# Side chains at the interface: a minibinder for a Selenomonas protein

The starting design was a helical minibinder of 93 residues, modeled against an Immunity protein 40 domain-containing protein from Selenomonas (the sequence may be one domain of it).

Target: MDSKAIVPMEMLEKSISLKSIGFNELAWYGKDAIKAIEYLSNNGTLILGGDVYIISEQRIKLTYDSWYYIPTENRTHQENIDAAKEKAISYIQHFIRKNGNDYLYSIIF

Starting binder: ELTEEEKKEYKKLFKKLIELRKEIIELLKKKKSSEAKEAFKIAREFFKIWEEAYPIASEGKDEEFLLGLQKIGRAVKSILKKIYQQKYKEEQQ

Structure prediction before any mutation:
């Protein structure tokens, strides 16, 4: 699956590369991460989890916070997509309420 | 700041995480959608133990242990993605 075809250019432009810390991944601030999750899920992509980062003194640092979703056999493909979306959005919204808007989120899809 | 007892408990839990990841990898190697249910079951056990290990490392602010947990958790998520993709592709055929 081609990840460029899944994520729109305007969301790629808002992303921050994690390559400086050795990860071949992108991250987004919370509001943009939620939009990416909604787009990916609406286009049939299962979200398995993500990780939280912060920029401090111009360097990306791990917070070691994360979430995960494990598909269940009792759910259809679409039901798993929807449940994974809800878990990811709920996690990020809760994290923002608790810790503020300065964090970055990677998404595993 | 971790006591020797806390370090020992963490290492015991982390050894279990390594073994569960290995089991999931073996299921991925079978390349059969019928193995996905077992893989998801083992992954639930993996993350239950992961969640048990996390507070030990976090409360002790042990960066080495925290990094280990992040890496192994990320690896299992990536393996589950591949298993799920195998399952979905086979069911589309």
């Amino acid at each position: 699956m081609d990840s460029k075809a899944i994520v729109p250019m305007e969301m790629l432009e808002k992303s921050i590369s994690l390559k400086s810390i050795g990860f071949n991944e992108l991250a987004w601030y919370g509001k943009d991460a939620i939009k990416a999750i909604e787009y990916l899920s609406n286009n049939g992509t299962l979200i398995l989890g993500g990780d939280v980062y912060i920029i401090s003194e111009q360097r990306i640092k791990l917070t070691y916070d994360s979430w995960y979703y494990i598909p269940t056999e009792n759910r259809t493909h679409q039901e798993n997509i929807d449940a994974a979306k809800e878990k990811a959005i709920s996690y990020i919204q809760h994290f923002i309420r608790k810790n503020g808007n300065d964090y970055l989120y990677s998404i595993i899809f | 700041e971790l006591t020797e007892e806390e370090k020992k408990e963490y290492k015991k839990l982390f050894k279990k995480l390594i073994e569960l990841r290995k089991e999931i990898i073996e299921l991925l190697k079978k390349k059969k959608s019928s193995e996905a249910k077992e893989a998801f079951k083992i992954a639930r056990e993996f993350f239950k133990i992961w969640e048990e290990a996390y507070p030990i490392a976090s409360e002790g602010k042990d960066e080495e242990f925290l990094l280990g947990l992040q890496k192994i958790g990320r690896a299992v998520k990536s393996i589950l993605k591949k298993i799920y993709q195998q399952k979905y592709k086979e069911e589309q055929q």

All complexes here were computer models, and all binding outcomes were predictions drawn from them, not measurements.

The binder laid its second and third helices across the target's strands and adjoining loops. Helix 2 ran past target Y64, Y68, I70, P71 and E73. Helix 3 stretched from target Y64, over the acidic E25 and D51, to L48, F109 and H77. Each variant was compared with the parent sequence, meaning the best design up to that point.

## 1. E51D and S58M

Both mutations were in helix 2. Binder E51 had hydrogen-bonded to target Y68 and rested against it, while S58 had no steady contact.

Predicted affinity was essentially unchanged, and the parent sequence stayed. The shorter aspartate kept the hydrogen bond, and the methionine only grazed target T63 and Y64. Keeping an acidic partner for the tyrosine hydroxyl may have been enough.

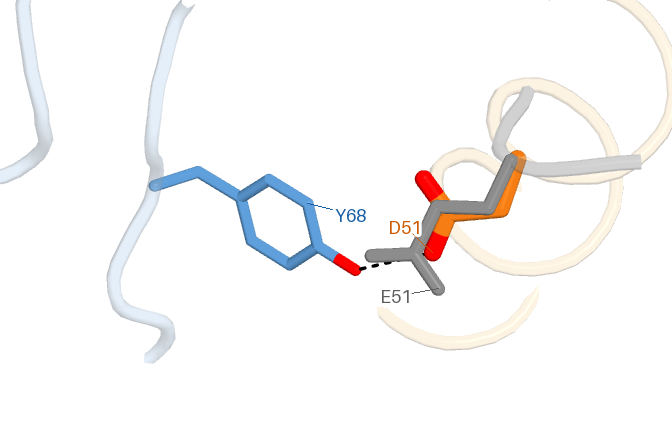
E51D beside target Y68, with the old side chain gray, the new one orange and target residues blue. In every panel, a dashed line is a polar contact in that particular model; a bond that most other predictions lack is treated as absent in the text.

## 2. S33P and K77F

Binder S33, in helix 2, made no lasting contact. K77, in helix 3, formed a salt bridge with target D51, hydrogen-bonded to the backbone of G50 and W67, and lay against Y68 and I108.

This variant was a far poorer predicted binder. The phenylalanine met target L48, Y68 and I108 but made no polar bonds, and the proline stayed off the target. New contacts from binder R44 to target T72 and binder R74 to target Y53 did not compensate. A rigid ring may have fitted badly, or proline may have disturbed its helix.

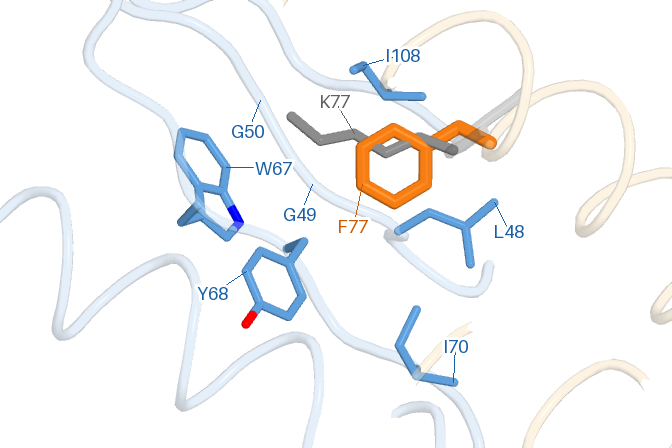
K77F among target L48, G50, W67, Y68 and I108.

## 3. E51K and K87R

Binder E51, the hydrogen-bond partner of target Y68, had its charge reversed. K87, in helix 3, had only brushed target E73.

The predicted effect was negative. The lysine still leaned on target Y68 but lost the hydrogen bond, the arginine remained marginal, and binder A43 lost touch with target I70. Since lysine cannot accept a hydrogen bond as a carboxylate does, position 51 was the likelier cause.

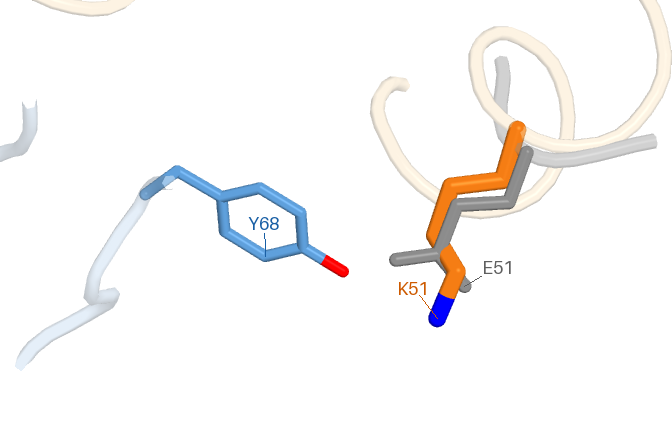
E51K next to target Y68.

## 4. F47L and Y84F

Binder F47, in helix 2, had covered target Y68 and I70. Y84, in helix 3, had nestled against target L46, P71 and H77, and hydrogen-bonded to that histidine.

Predicted affinity was much lower, and the model could not place the binder reliably. Leucine offers less surface than phenylalanine, and Y84F removed a hydroxyl group, so either mutation could have loosened an anchor.

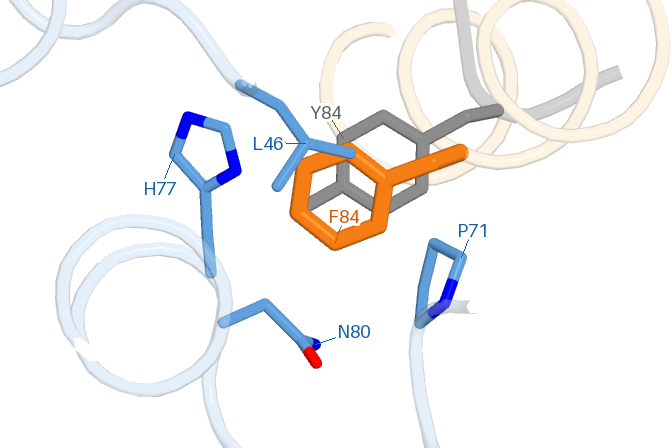
Y84F laid onto the parent's pose, near target L46, P71 and H77.

## 5. F47L and E51W

This variant changed both helix 2 residues touching target Y68: binder F47, which also met target I70, and E51, which supplied the hydrogen bond.

It underperformed badly in silico, with no dependable binding pose. Tryptophan could have crowded the tyrosine while removing its acidic partner. F47L had now appeared in two large losses, which cast suspicion on it without isolating it.

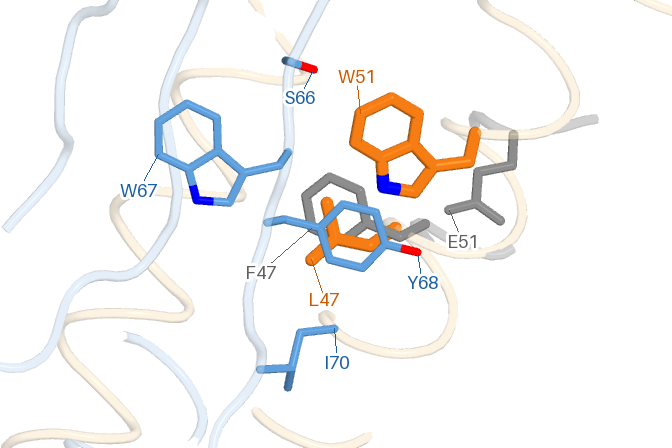
E51W and F47L overlaid on the parent's pose, with target S66, W67, Y68 and I70.

## 6. F40L and L66I

Binder F40, in helix 2, had rested on target I70 and P71. L66, in helix 3, had contacted target Y64.

The pair was far inferior by the score, and its placement was uncertain. Both mutations preserved hydrophobicity but changed shape. Leucine lacks a flat ring to lay against proline, and isoleucine branches close to the backbone, which suits helices less well. Either might have mattered.

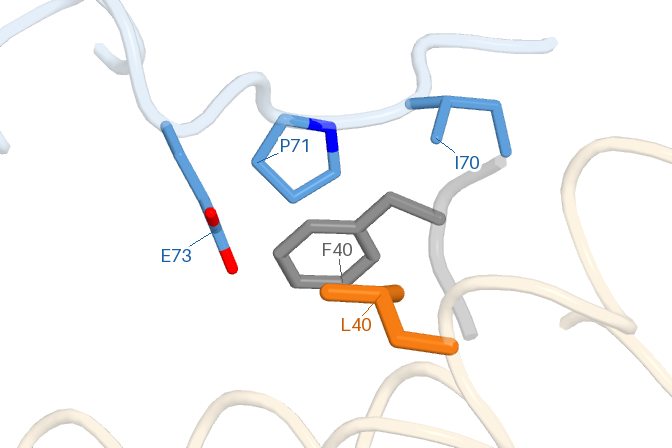
F40L near target I70, P71 and E73.

## 7. F40M and Y88T

Binder F40, over target I70 and P71, was changed together with Y88, which lay against target H77 toward the end of helix 3.

Predicted affinity fell. The methionine retained only target P71, and the threonine had no stable contact. Binder A43 also lost target I70, although binder L80 gained target L48. Thinner coverage of this part of the target plausibly explained the decline.

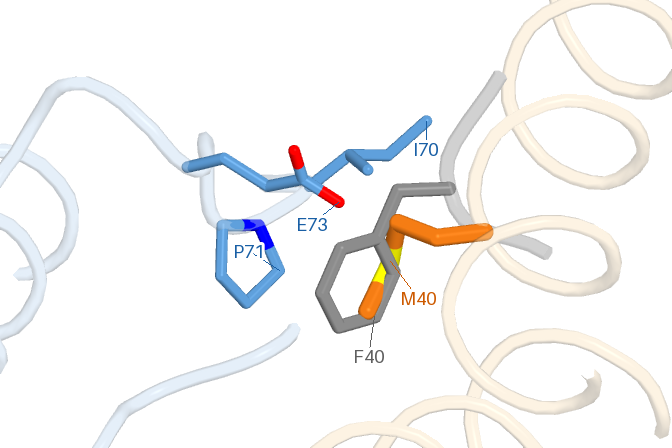
F40M with target I70, P71 and E73.

## 8. A43H and E51V

In helix 2, the small binder A43 had sat against target I70, and E51 had bonded to target Y68.

The predicted effect was strongly negative, and no trustworthy pose emerged. Histidine may have been too large for the alanine's space, while valine could not hydrogen-bond to the tyrosine. Every variant that removed the acid at binder position 51 had fared worse, though always with a second mutation.

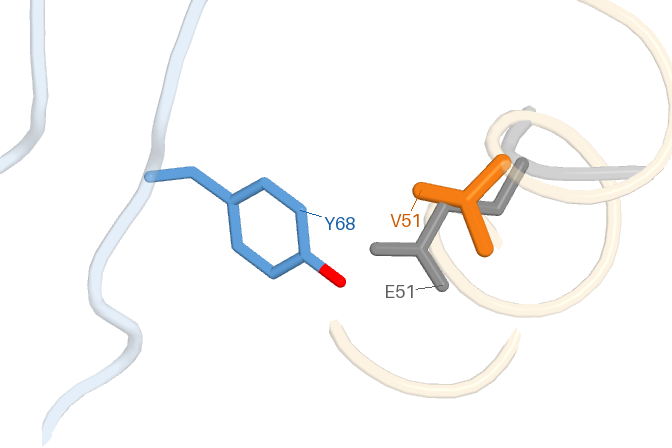
E51V placed on the parent's pose beside target Y68.

## 9. K77L and K87R

Binder K77 had made polar bonds to target G50, D51 and W67 while touching Y68 and I108. K87 had been at the fringe of target E73.

The variant was level with the parent sequence by the score and was not carried forward. The leucine fitted against target L48, Y68 and I108. The arginine formed a salt bridge with target E73, which binder F40 now also touched, and binder Q70 hydrogen-bonded to target D51. These gains may have offset the lysine's lost bonds.

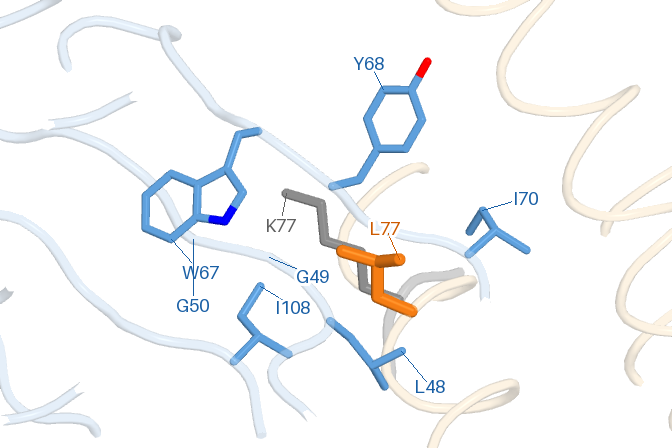
K77L among target L48, G50, W67, Y68 and I108.

## 10. E63D and K87M

Both mutations were in helix 3, where binder E63 had hydrogen-bonded to target Y64 and K87 had skimmed target E73.

The result was a poorer predicted binder. The aspartate hardly reached target Y64, and the methionine found no steady partner. Losing the hydrogen bond probably mattered, though removing a positive charge near target E73 could have contributed.

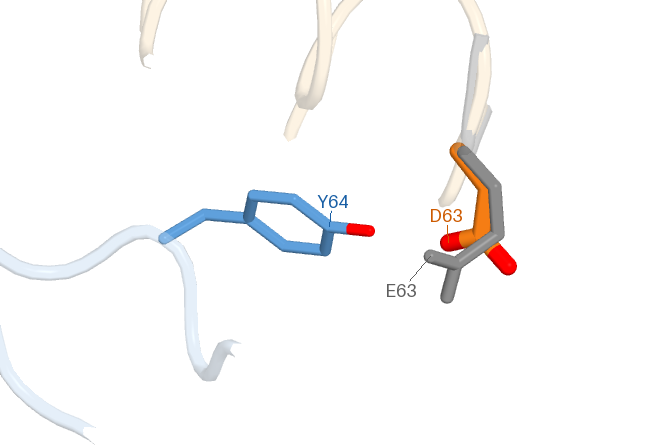
E63D beside target Y64.

## 11. G73R and K77L

Binder G73, in helix 3, had no persistent target contact. One turn away, K77 held the salt bridge to target D51 and the hydrogen bonds to the G50 and W67 backbone.

Predicted affinity was higher, and this variant became the parent sequence. The arginine took over those polar interactions and added a hydrogen bond to target S66, while the leucine lay against target L48, Y68 and I108. The same leucine had brought no net gain in variant 9, which pointed to the arginine or the pairing. The likely advantage was a division of labor, with one side chain serving the polar site and another its hydrophobic neighbor.

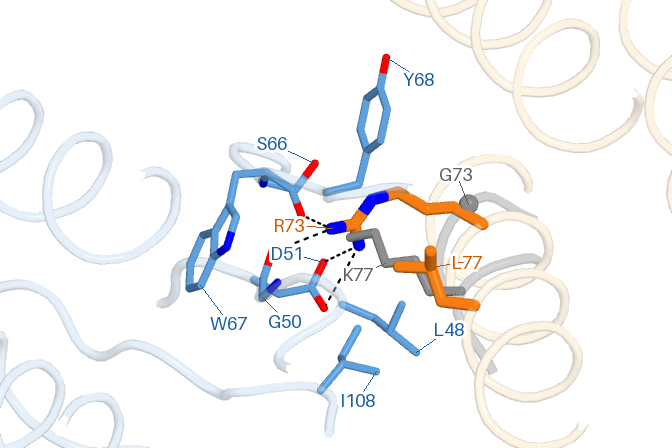
G73R and K77L with target L48, G50, D51, S66, W67, Y68 and I108.

## 12. Q70W and Y88L

In helix 3 of the new parent sequence, binder Q70 touched target L62 and Y64, and Y88 touched target H77.

The variant outperformed its parent in silico, and both mutations were carried forward. The tryptophan spread across target F23, D51, L62 and Y64 and hydrogen-bonded to D51, while the leucine kept the contact with target H77. An indole pairs a broad nonpolar face with an NH donor, apparently suiting this mixed surface, although its contribution was not tested alone.

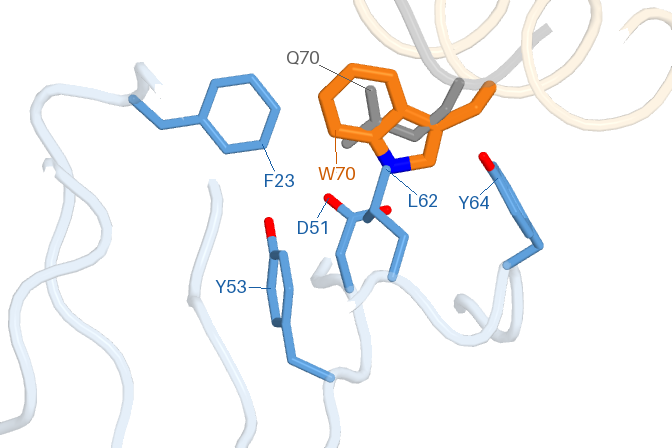
Q70W near target F23, D51, Y53, L62 and Y64.

## 13. R44A and R74V

Binder R44, in helix 2, had touched target I70, hydrogen-bonded to the P71 backbone and paired with E73. R74, in helix 3, had formed salt bridges with target E25 and D51 and contacted I108.

The double mutant was inferior by the score. The alanine made no steady contact, and the valine only brushed target D51. Binder F40 lost target I70, while binder L77 picked up target I108. Removing positive charges that faced an acidic surface was the probable cost.

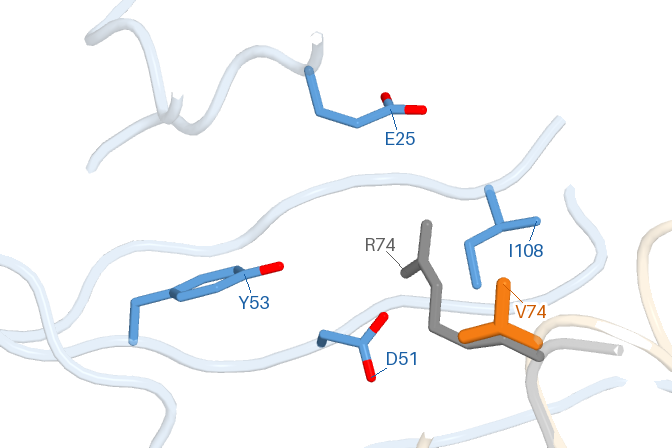
R74V with target E25, D51, Y53 and I108.

## 14. L66I and R73L

Binder L66 had leaned on target Y64. R73 had tied together target G50, D51, S66 and W67.

Predicted affinity dropped sharply, and the binder's position became unreliable. Leucine could replace none of the arginine's polar bonds and might have covered those groups without satisfying them. However, L66I had also accompanied the large loss in variant 6, so the blame could not be assigned.

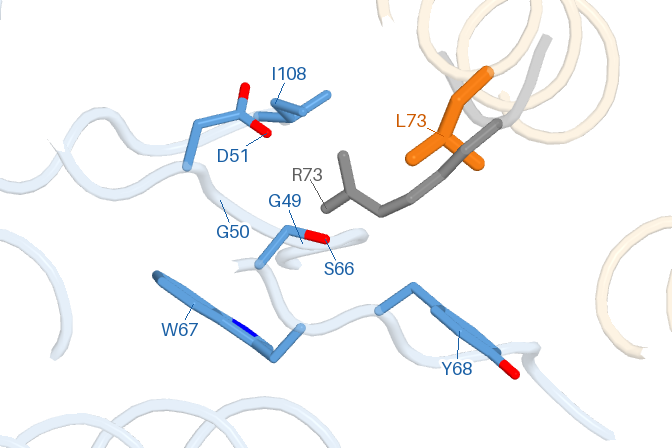
R73L among target G50, D51, S66, W67 and Y68.

## 15. W70L and L77M

Binder W70 had spanned target F23, D51, L62 and Y64, while L77 lay against target L48 and Y68.

This variant underperformed in silico. The new leucine kept only target L62 and Y64, and the methionine only target L48. Binder R73, between them, lost its hydrogen bonds to the target's G50 and W67 backbone, suggesting that its neighbors had helped hold it in place.

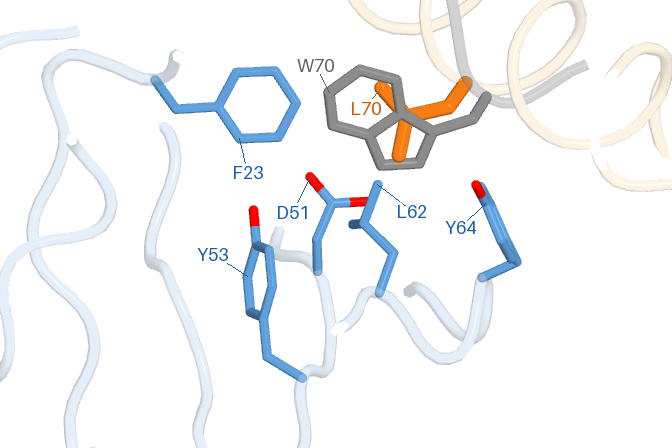
W70L beside target F23, D51, L62 and Y64.

## 16. F40Y and L66E

Binder F40 had covered target I70 and P71, and L66 had touched target Y64.

The predicted effect was roughly neutral, so the parent sequence was retained. The tyrosine kept target P71, the glutamate still lay against target Y64, and binder L80 settled against target I70. An aromatic ring may have sufficed at position 40. Position 66 seemed not to require hydrophobicity, so any harm from isoleucine there more likely came from its shape.

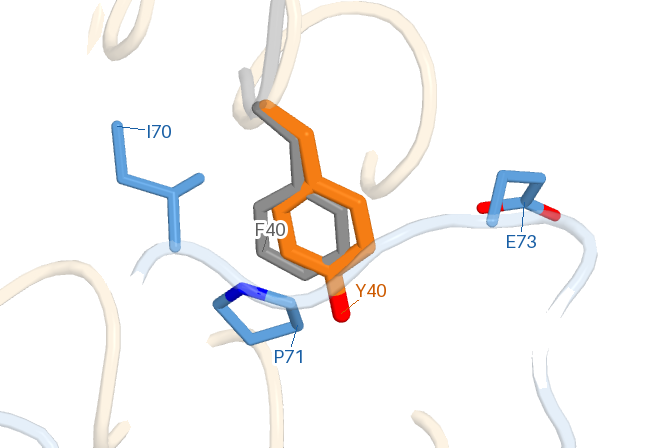
F40Y near target I70, P71 and E73.

## 17. R74F and L80D

Binder R74 had paired with target E25 and D51 and touched I108. L80, also in helix 3, had only grazed target I70.

The predicted effect was large and negative, leaving no credible pose. Phenylalanine could not form the salt bridges, and aspartate probably put a charge into nonpolar surroundings. The two effects could not be separated.

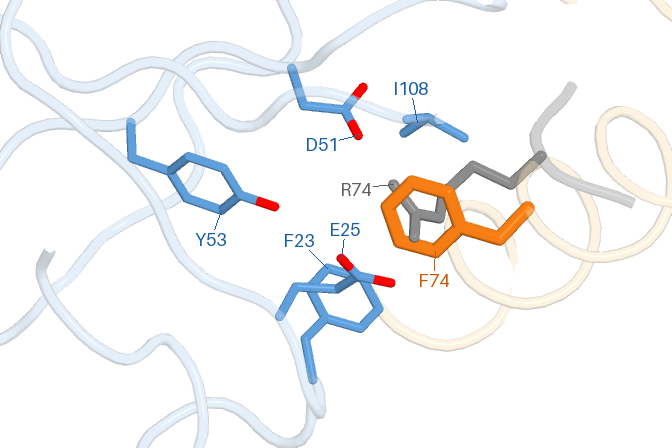
R74F with target F23, E25, D51, Y53 and I108.

## What the predictions favored

The best design was variant 12, carrying Q70W, G73R, K77L and Y88L. It was a far better predicted binder than the starting design, with a confidently modeled interface.

Final binder: ELTEEEKKEYKKLFKKLIELRKEIIELLKKKKSSEAKEAFKIAREFFKIWEEAYPIASEGKDEEFLLGLWKIRRAVLSILKKIYQQKLKEEQQ

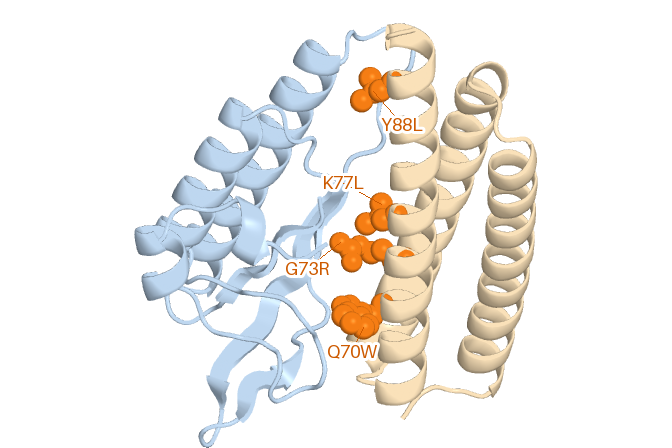
The final complex, with the target pale blue, the binder pale orange and side chains that differ from the start as orange spheres.

Because mutations came in pairs, the preferences at individual positions remained inferences. On helix 3, the predictions favored arginine at binder position 73, serving target D51 and the nearby backbone, and another at 74, facing target E25 and D51. Around them, they favored tryptophan at 70, over target F23, L62 and Y64, and leucine at 77, against target L48 and Y68. Binder E63 reached target Y64, the unmutated K81 held target F109, and Y84 and L88 met target H77.

On helix 2, they favored aromatic rings at binder positions 40 and 47, a small residue at 43 and arginine at 44, together covering target Y68 through E73. Position 51 did best with an acid for target Y68.

The predictions argued against trimming the aromatic anchors, replacing the interface arginines with nonpolar residues, or shortening binder E63. Proline at binder position 33, isoleucine at 66, phenylalanine at 77 and aspartate at 80 appeared only in large predicted losses and were best avoided.